Scientist: How can one small protein cover a site that mixes greasy helical side chains with charged residues and exposed loop backbone? The target is a DUF7673 domain-containing protein from Methylococcaceae.

Its sequence is: MNNPTLARAPVDALLQQLFDFDTERQAATEAGIPALIRLAEVADRDTGQANTVRCFLLGLYNGYHFPFNLVRLRGLDKVLFDDCVAVLTLDARATAKEIHQYLGDGGDRFVRWAQGGAA

The starting minibinder, 94 residues long, is: MSIIARLIALFKAILRELGYSEEEVERLGEIFRIWLLAKVRYYHYLASPGDYKPLPKVEEADDEGVEIPSEEHQRELEALEAFREEALRAFRAQ

Colleague: The structures and binding changes here all come from computational prediction, not laboratory measurement. Each binder mutant is compared with the parent, meaning the best design so far.

Scientist: Binder Leu18, in helix 1, has no consistent target contact. What does Leu18→Met do?

Colleague: It is expected to reduce affinity. Methionine reaches target Val11, but the binder loses a hydrogen bond to target Asp91 and packing against target Asp12, which may outweigh that gain.

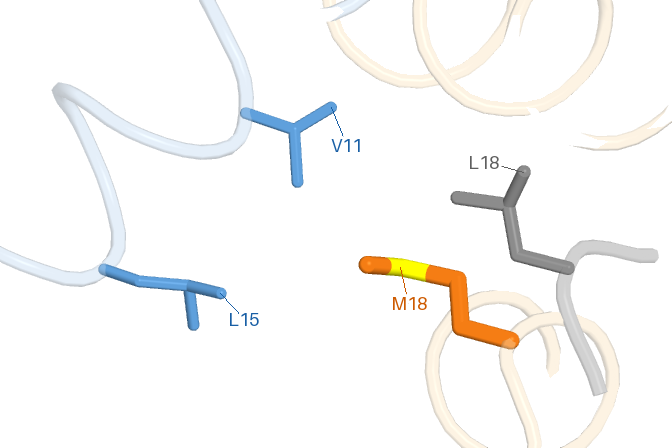
Leu18→Met near target Val11 and Leu15, with the old side chain gray, the new one orange and target residues blue. Here and below, any dashes link polar atoms that lie close in one sampled model; some don't hold up in repeat predictions, and the text doesn't count them.

Scientist: In the same helix, Phe11 rests against target Leu14 and Leu18. What about Phe11→Leu?

Colleague: Predicted affinity decreases. Leucine only grazes those residues, and the binder shifts. The smaller side chain probably fills this hydrophobic patch less well.

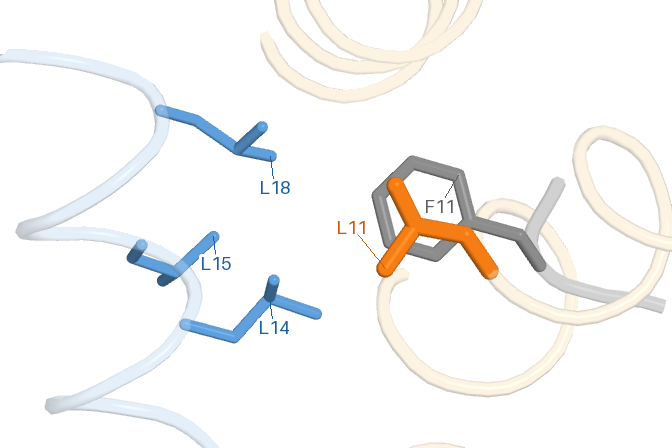
Phe11→Leu beside target Leu14, Leu15 and Leu18.

Scientist: Ile34 in helix 2 contacts target Phe21 and Arg25, while loop residue Lys57 brushes target Gln101. How does Ile34→His with Lys57→Pro fare?

Colleague: The pair is computed to be favorable, and this mutant becomes the parent. The binder repositions, with histidine keeping isoleucine's partners and proline lying against target Lys97 and Gln101. Histidine may suit that partly polar spot and proline may stiffen the loop, but their contributions cannot be separated.

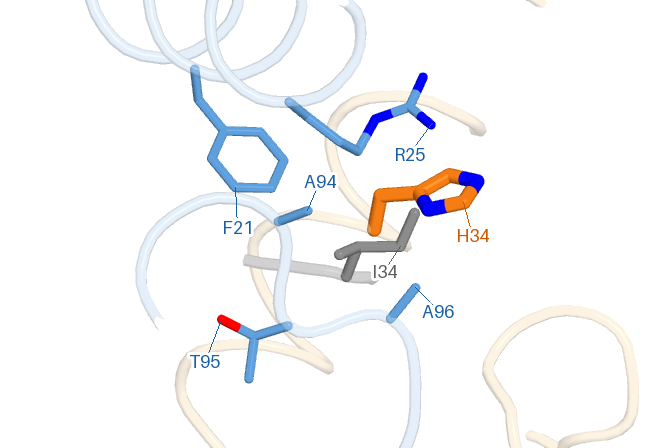
Ile34→His with target Phe21, Arg25 and Ala94 through Ala96.

Scientist: Leu28 in helix 2 touches target Phe19. And Leu28→Ile?

Colleague: Predicted affinity is essentially unchanged, so the parent stays. The similarly greasy isomer keeps that contact, although binder Ala38 leaves target Phe21.

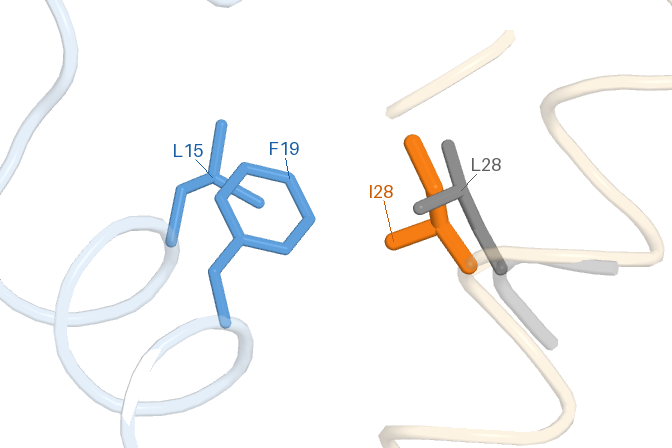
Leu28→Ile near target Leu15 and Phe19.

Scientist: The parent's Ala38, also in helix 2, sits against target Phe21. What comes of Ala38→Gln?

Colleague: It is computed to be about neutral and is not kept. Glutamine hydrogen-bonds to the backbone of target Thr95 while binder Arg41 loses its bond there, plausibly an even trade.

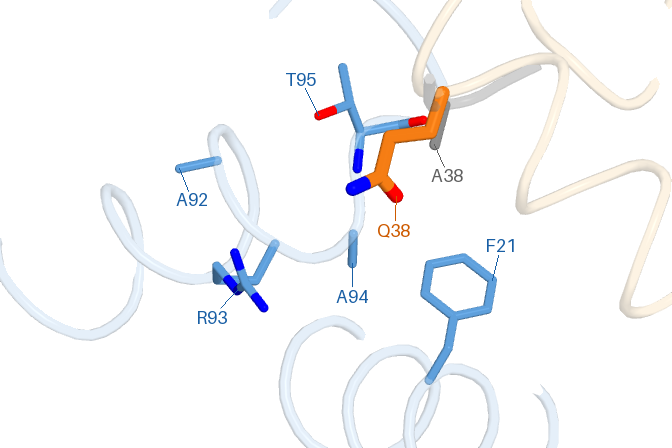
Ala38→Gln with target Phe21 and Ala92 through Thr95.

Scientist: The binder's last residue, Gln94, skims target Arg8. What happens with Gln94→Arg?

Colleague: Predicted affinity increases, and the mutation is carried forward. Arginine has no consistent target partner in this model, so the contacts do not explain the gain.

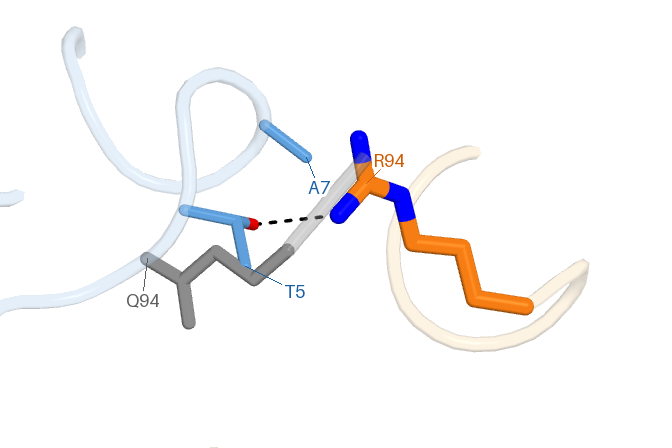
Gln94→Arg near target Thr5 and Ala7, with the old binder overlaid on the new pose.

Scientist: In the binder's long loop, Pro49 leans on target Tyr64, and the Gly50 backbone hydrogen-bonds to target His65. What about Pro49→Asp with Gly50→Ser?

Colleague: Together they are expected to reduce affinity. Both contacts disappear, as does the salt bridge from binder Glu59 to target Lys97. Proline and glycine may support a turn that the replacements disfavor.

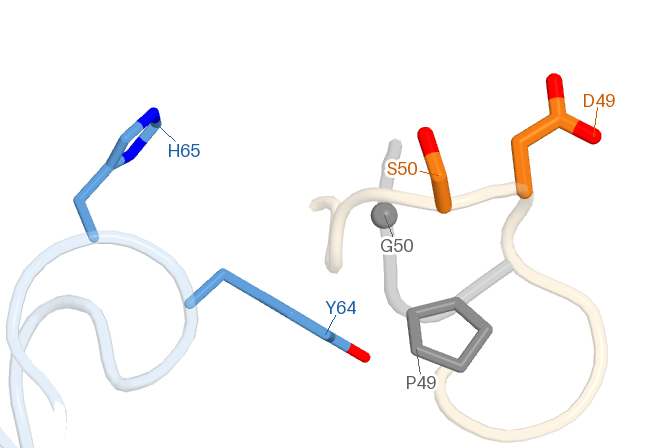
Pro49→Asp and Gly50→Ser beside target Tyr64 and His65.

Scientist: And Pro49→Gly alone, at that same contact with target Tyr64?

Colleague: Predicted affinity decreases sharply. Glycine hardly reaches the tyrosine, and new contacts from neighboring binder residues do not compensate. Proline's ring probably supplies both packing surface and backbone restraint.

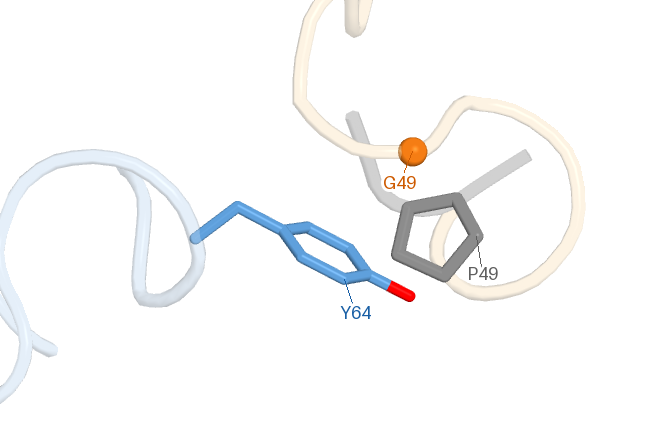
Pro49→Gly next to target Tyr64.

Scientist: Gly29 in helix 2 has no regular target partner. How does Gly29→Ala do?

Colleague: It is computed to be unfavorable. Alanine finds no partner either, and binder Trp35 loses contact with target Gln17. Any effect seems indirect, and its cause is unclear.

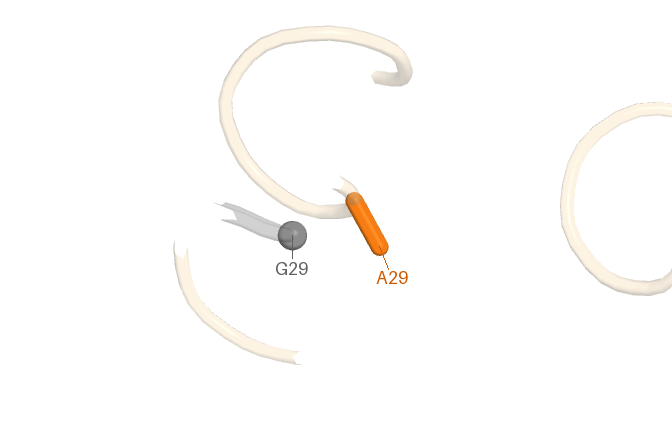
Gly29→Ala, with no target residue close enough to draw.

Scientist: Leu28 still meets target Phe19. What does Leu28→Ile do now that the parent carries Arg94?

Colleague: Here it is expected to enhance affinity, and it joins the parent. Isoleucine keeps the same partner, while binder Phe11 loses target Leu15. That does not explain the gain, and the earlier neutral result cautions against a general preference for isoleucine.

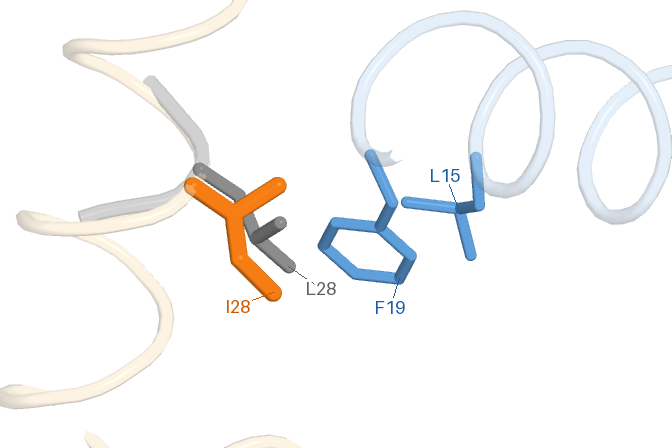
Leu28→Ile alongside target Leu15 and Phe19.

Scientist: In this parent, terminal Arg94 lies against target Pro4. What about Arg94→Tyr?

Colleague: A large loss of affinity is predicted. Tyrosine makes no lasting contact, and binder Phe11 leaves target Leu14. Arginine's flexible reach or charge may suit this end better than either tyrosine or glutamine does.

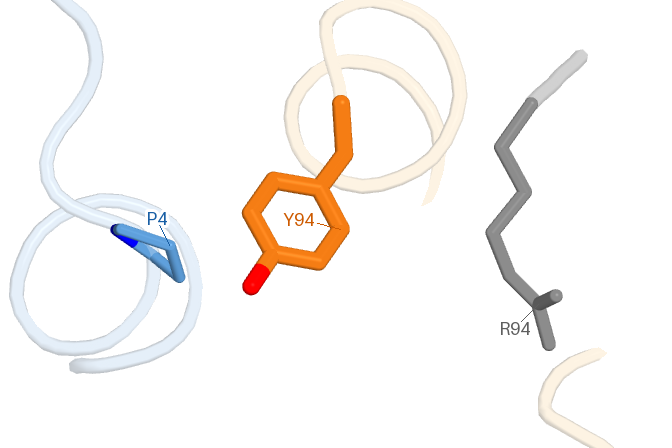
Arg94→Tyr near target Pro4, with the old binder overlaid on the new pose.

Scientist: In helix 3, Glu86 grazes target Met1 and Ala90 contacts target Asn2. What follows from Glu86→Gln with Ala90→Phe?

Colleague: Predicted affinity decreases. Glutamine has no stable partner, and phenylalanine settles on target Ala9 instead. The ring may be too bulky for alanine's spot, but the lost charge could also matter.

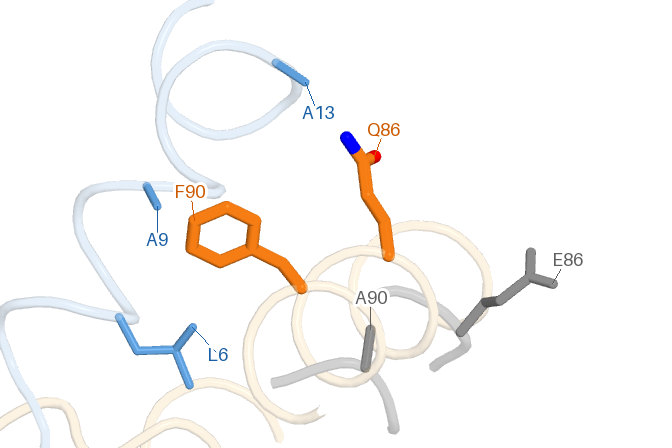
Glu86→Gln and Ala90→Phe near target Leu6, Ala9 and Ala13, with the old binder superimposed.

Scientist: His34 lies against target Phe21 and Arg25, and Ala90 against target Asn2. How about His34→Glu with Ala90→Arg?

Colleague: That mutant is computed to be strongly unfavorable. Glutamate forms a salt bridge with target Arg25 but sits near target Asp22, while arginine just brushes target Val11. The binder shifts, and its Arg41 loses a salt bridge to target Glu98. Repulsion between the neighboring acids may contribute, though neither mutation is isolated.

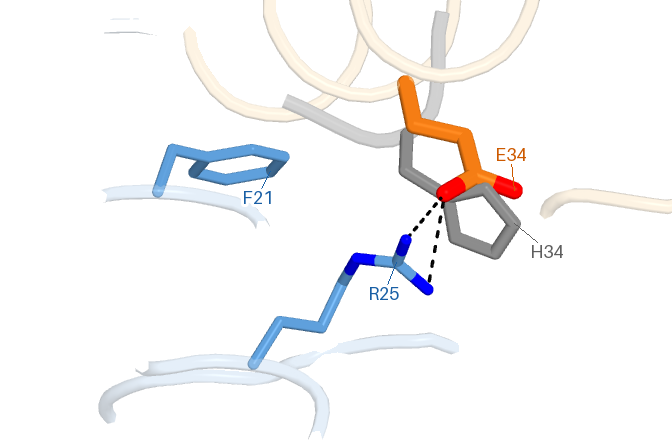
His34→Glu beside target Phe21 and Arg25.

Scientist: Phe91 in helix 3 covers target Ala7, Arg8 and Val11. What if Phe91→Asn accompanies Pro49→Ala, at the contact with target Tyr64?

Colleague: This is expected to reduce affinity greatly. Asparagine has no steady partner, alanine scarcely meets the tyrosine, and the binder moves. Losing nonpolar packing at two separate places is a likely cause.

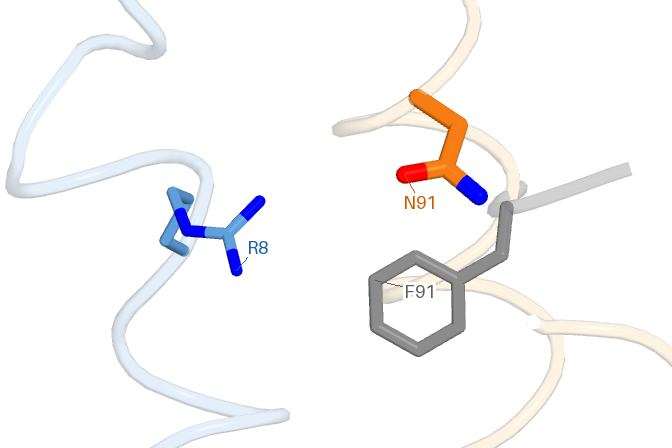
Phe91→Asn near target Arg8, with the old binder superimposed.

Scientist: Suppose Phe91→Ala changes that same ring, and Glu86→Arg changes the residue skimming target Met1?

Colleague: Predicted affinity decreases. In a shifted pose, arginine forms a salt bridge with target Asp12, while alanine only grazes target Ala9. The new charge pair apparently cannot replace the ring's packing.

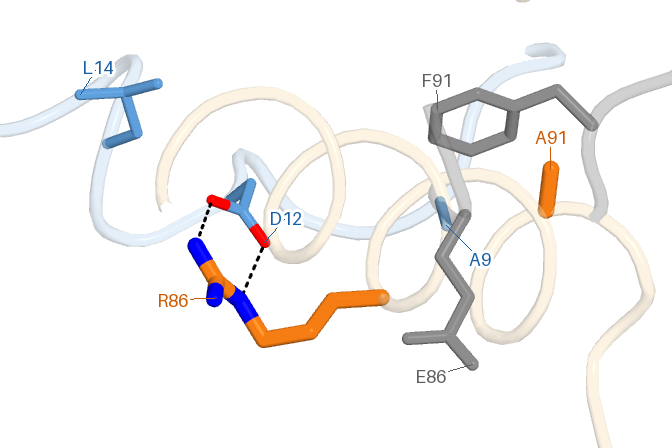
Glu86→Arg and Phe91→Ala near target Ala9, Asp12 and Leu14, with the old binder superimposed.

Scientist: Trp35 in helix 2 spans target Gln17, Leu18 and Phe21, whereas binder loop residue Glu64 has no consistent partner. What about Trp35→Phe with Glu64→Asp?

Colleague: The pair is computed to be highly unfavorable. Phenylalanine keeps the same partners, but the binder repositions. Tryptophan's larger ring may fit better, although an effect of the loop mutation cannot be excluded.

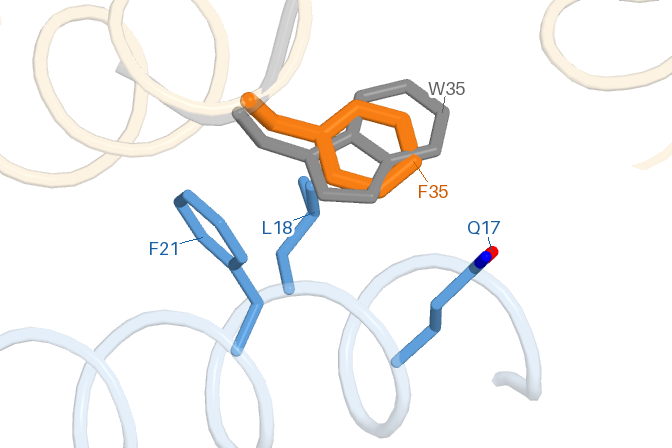
Trp35→Phe against target Gln17, Leu18 and Phe21.

Scientist: Arg41 in helix 2 hydrogen-bonds to the target's Ala96 backbone, lies along its Lys97 and pairs with its Glu98. What does Arg41→Glu do?

Colleague: Predicted affinity falls steeply. Those interactions give way to a negative charge near target Glu98, and several binder loop contacts vanish too. Attraction has probably become repulsion.

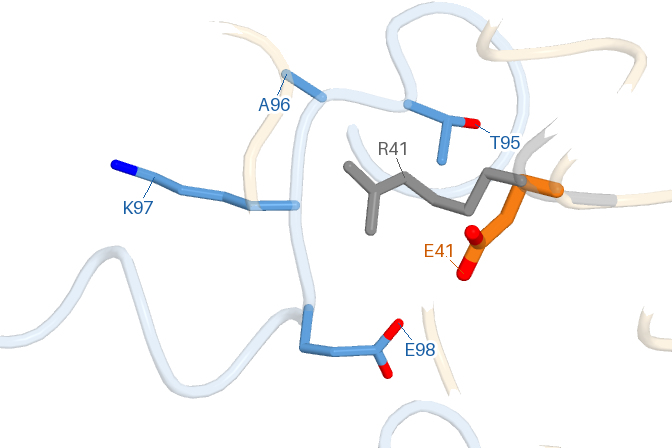
Arg41→Glu beside target Thr95, Ala96, Lys97 and Glu98.

Scientist: Back in helix 3, Phe83 touches target Pro10, and Ala90 touches target Asn2. How does Phe83→Tyr with Ala90→Phe fare?

Colleague: It is expected to reduce affinity. Tyrosine retains target Pro10, while phenylalanine moves to target Ala7. Both mutants containing Phe90 lose ground, which hints at a size limit, but each carries another mutation.

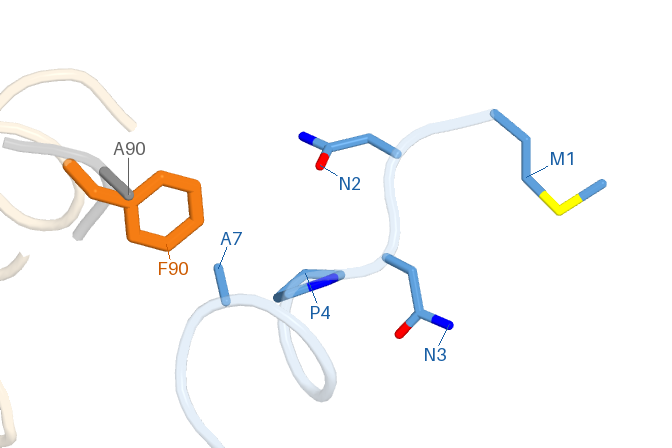
Ala90→Phe near target Met1 through Pro4 and Ala7.

Scientist: And Arg41→Trp, where arginine engages target Ala96, Lys97 and Glu98?

Colleague: That is computed to be very unfavorable. Tryptophan lies across target Thr95, Ala96 and Lys97 in a shifted pose, without arginine's hydrogen bond or salt bridge. Taken with the glutamate mutant, this suggests that the position needs positive charge and well-placed hydrogen-bond donors.

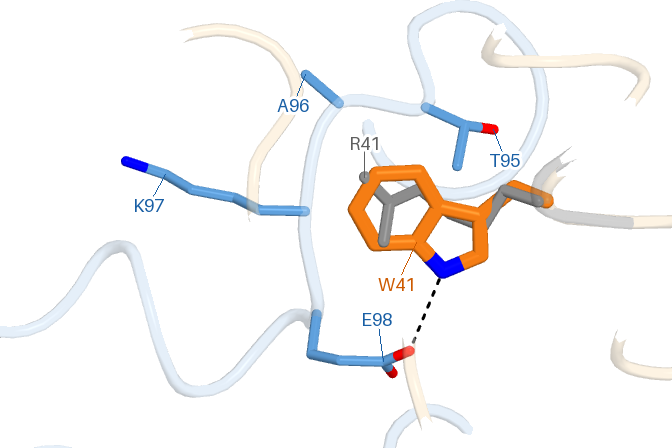
Arg41→Trp beside target Thr95, Ala96, Lys97 and Glu98.

Scientist: Which design comes out best overall?

Colleague: The one carrying Leu28→Ile, Ile34→His, Lys57→Pro and Gln94→Arg. Its predicted affinity is far above that of the start, and its interface is modelled with confidence.

Its sequence is: MSIIARLIALFKAILRELGYSEEEVERIGEIFRHWLLAKVRYYHYLASPGDYKPLPPVEEADDEGVEIPSEEHQRELEALEAFREEALRAFRAR

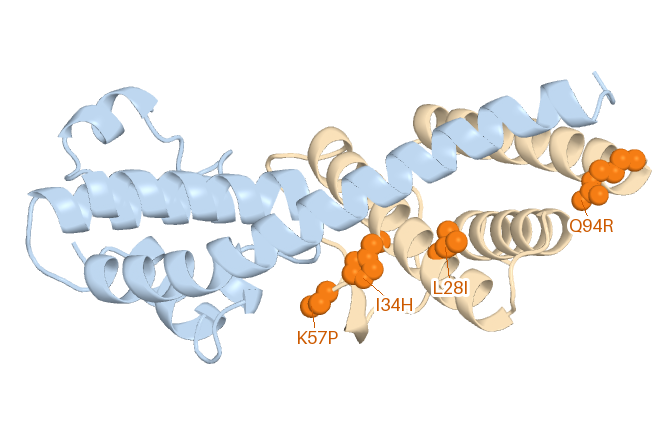
The final complex, with the target pale blue, the binder pale orange and side chains that differ from the start as orange spheres.

Scientist: So what does this target want from a binder?

Colleague: The predictions favor large aromatic side chains over its helical surface: binder Phe11 on target Leu14 and Leu18 and, judging from paired mutations, binder Trp35 by target Phe21 and binder Phe91 by target Val11. At the polar loop they favor binder Arg41, which joins a backbone hydrogen bond to a salt bridge with target Glu98. Binder Pro49 is preferred against target Tyr64.

On the binder, they also favor His34 and Pro57 as a pair, an aliphatic residue at 28 and arginine at 94, though contacts explain the last two gains poorly. They argue against shrinking the aromatic residues, replacing Pro49 or Arg41, placing acids beside target Glu98 or possibly Asp22, and, more tentatively, adding bulk at binder position 90.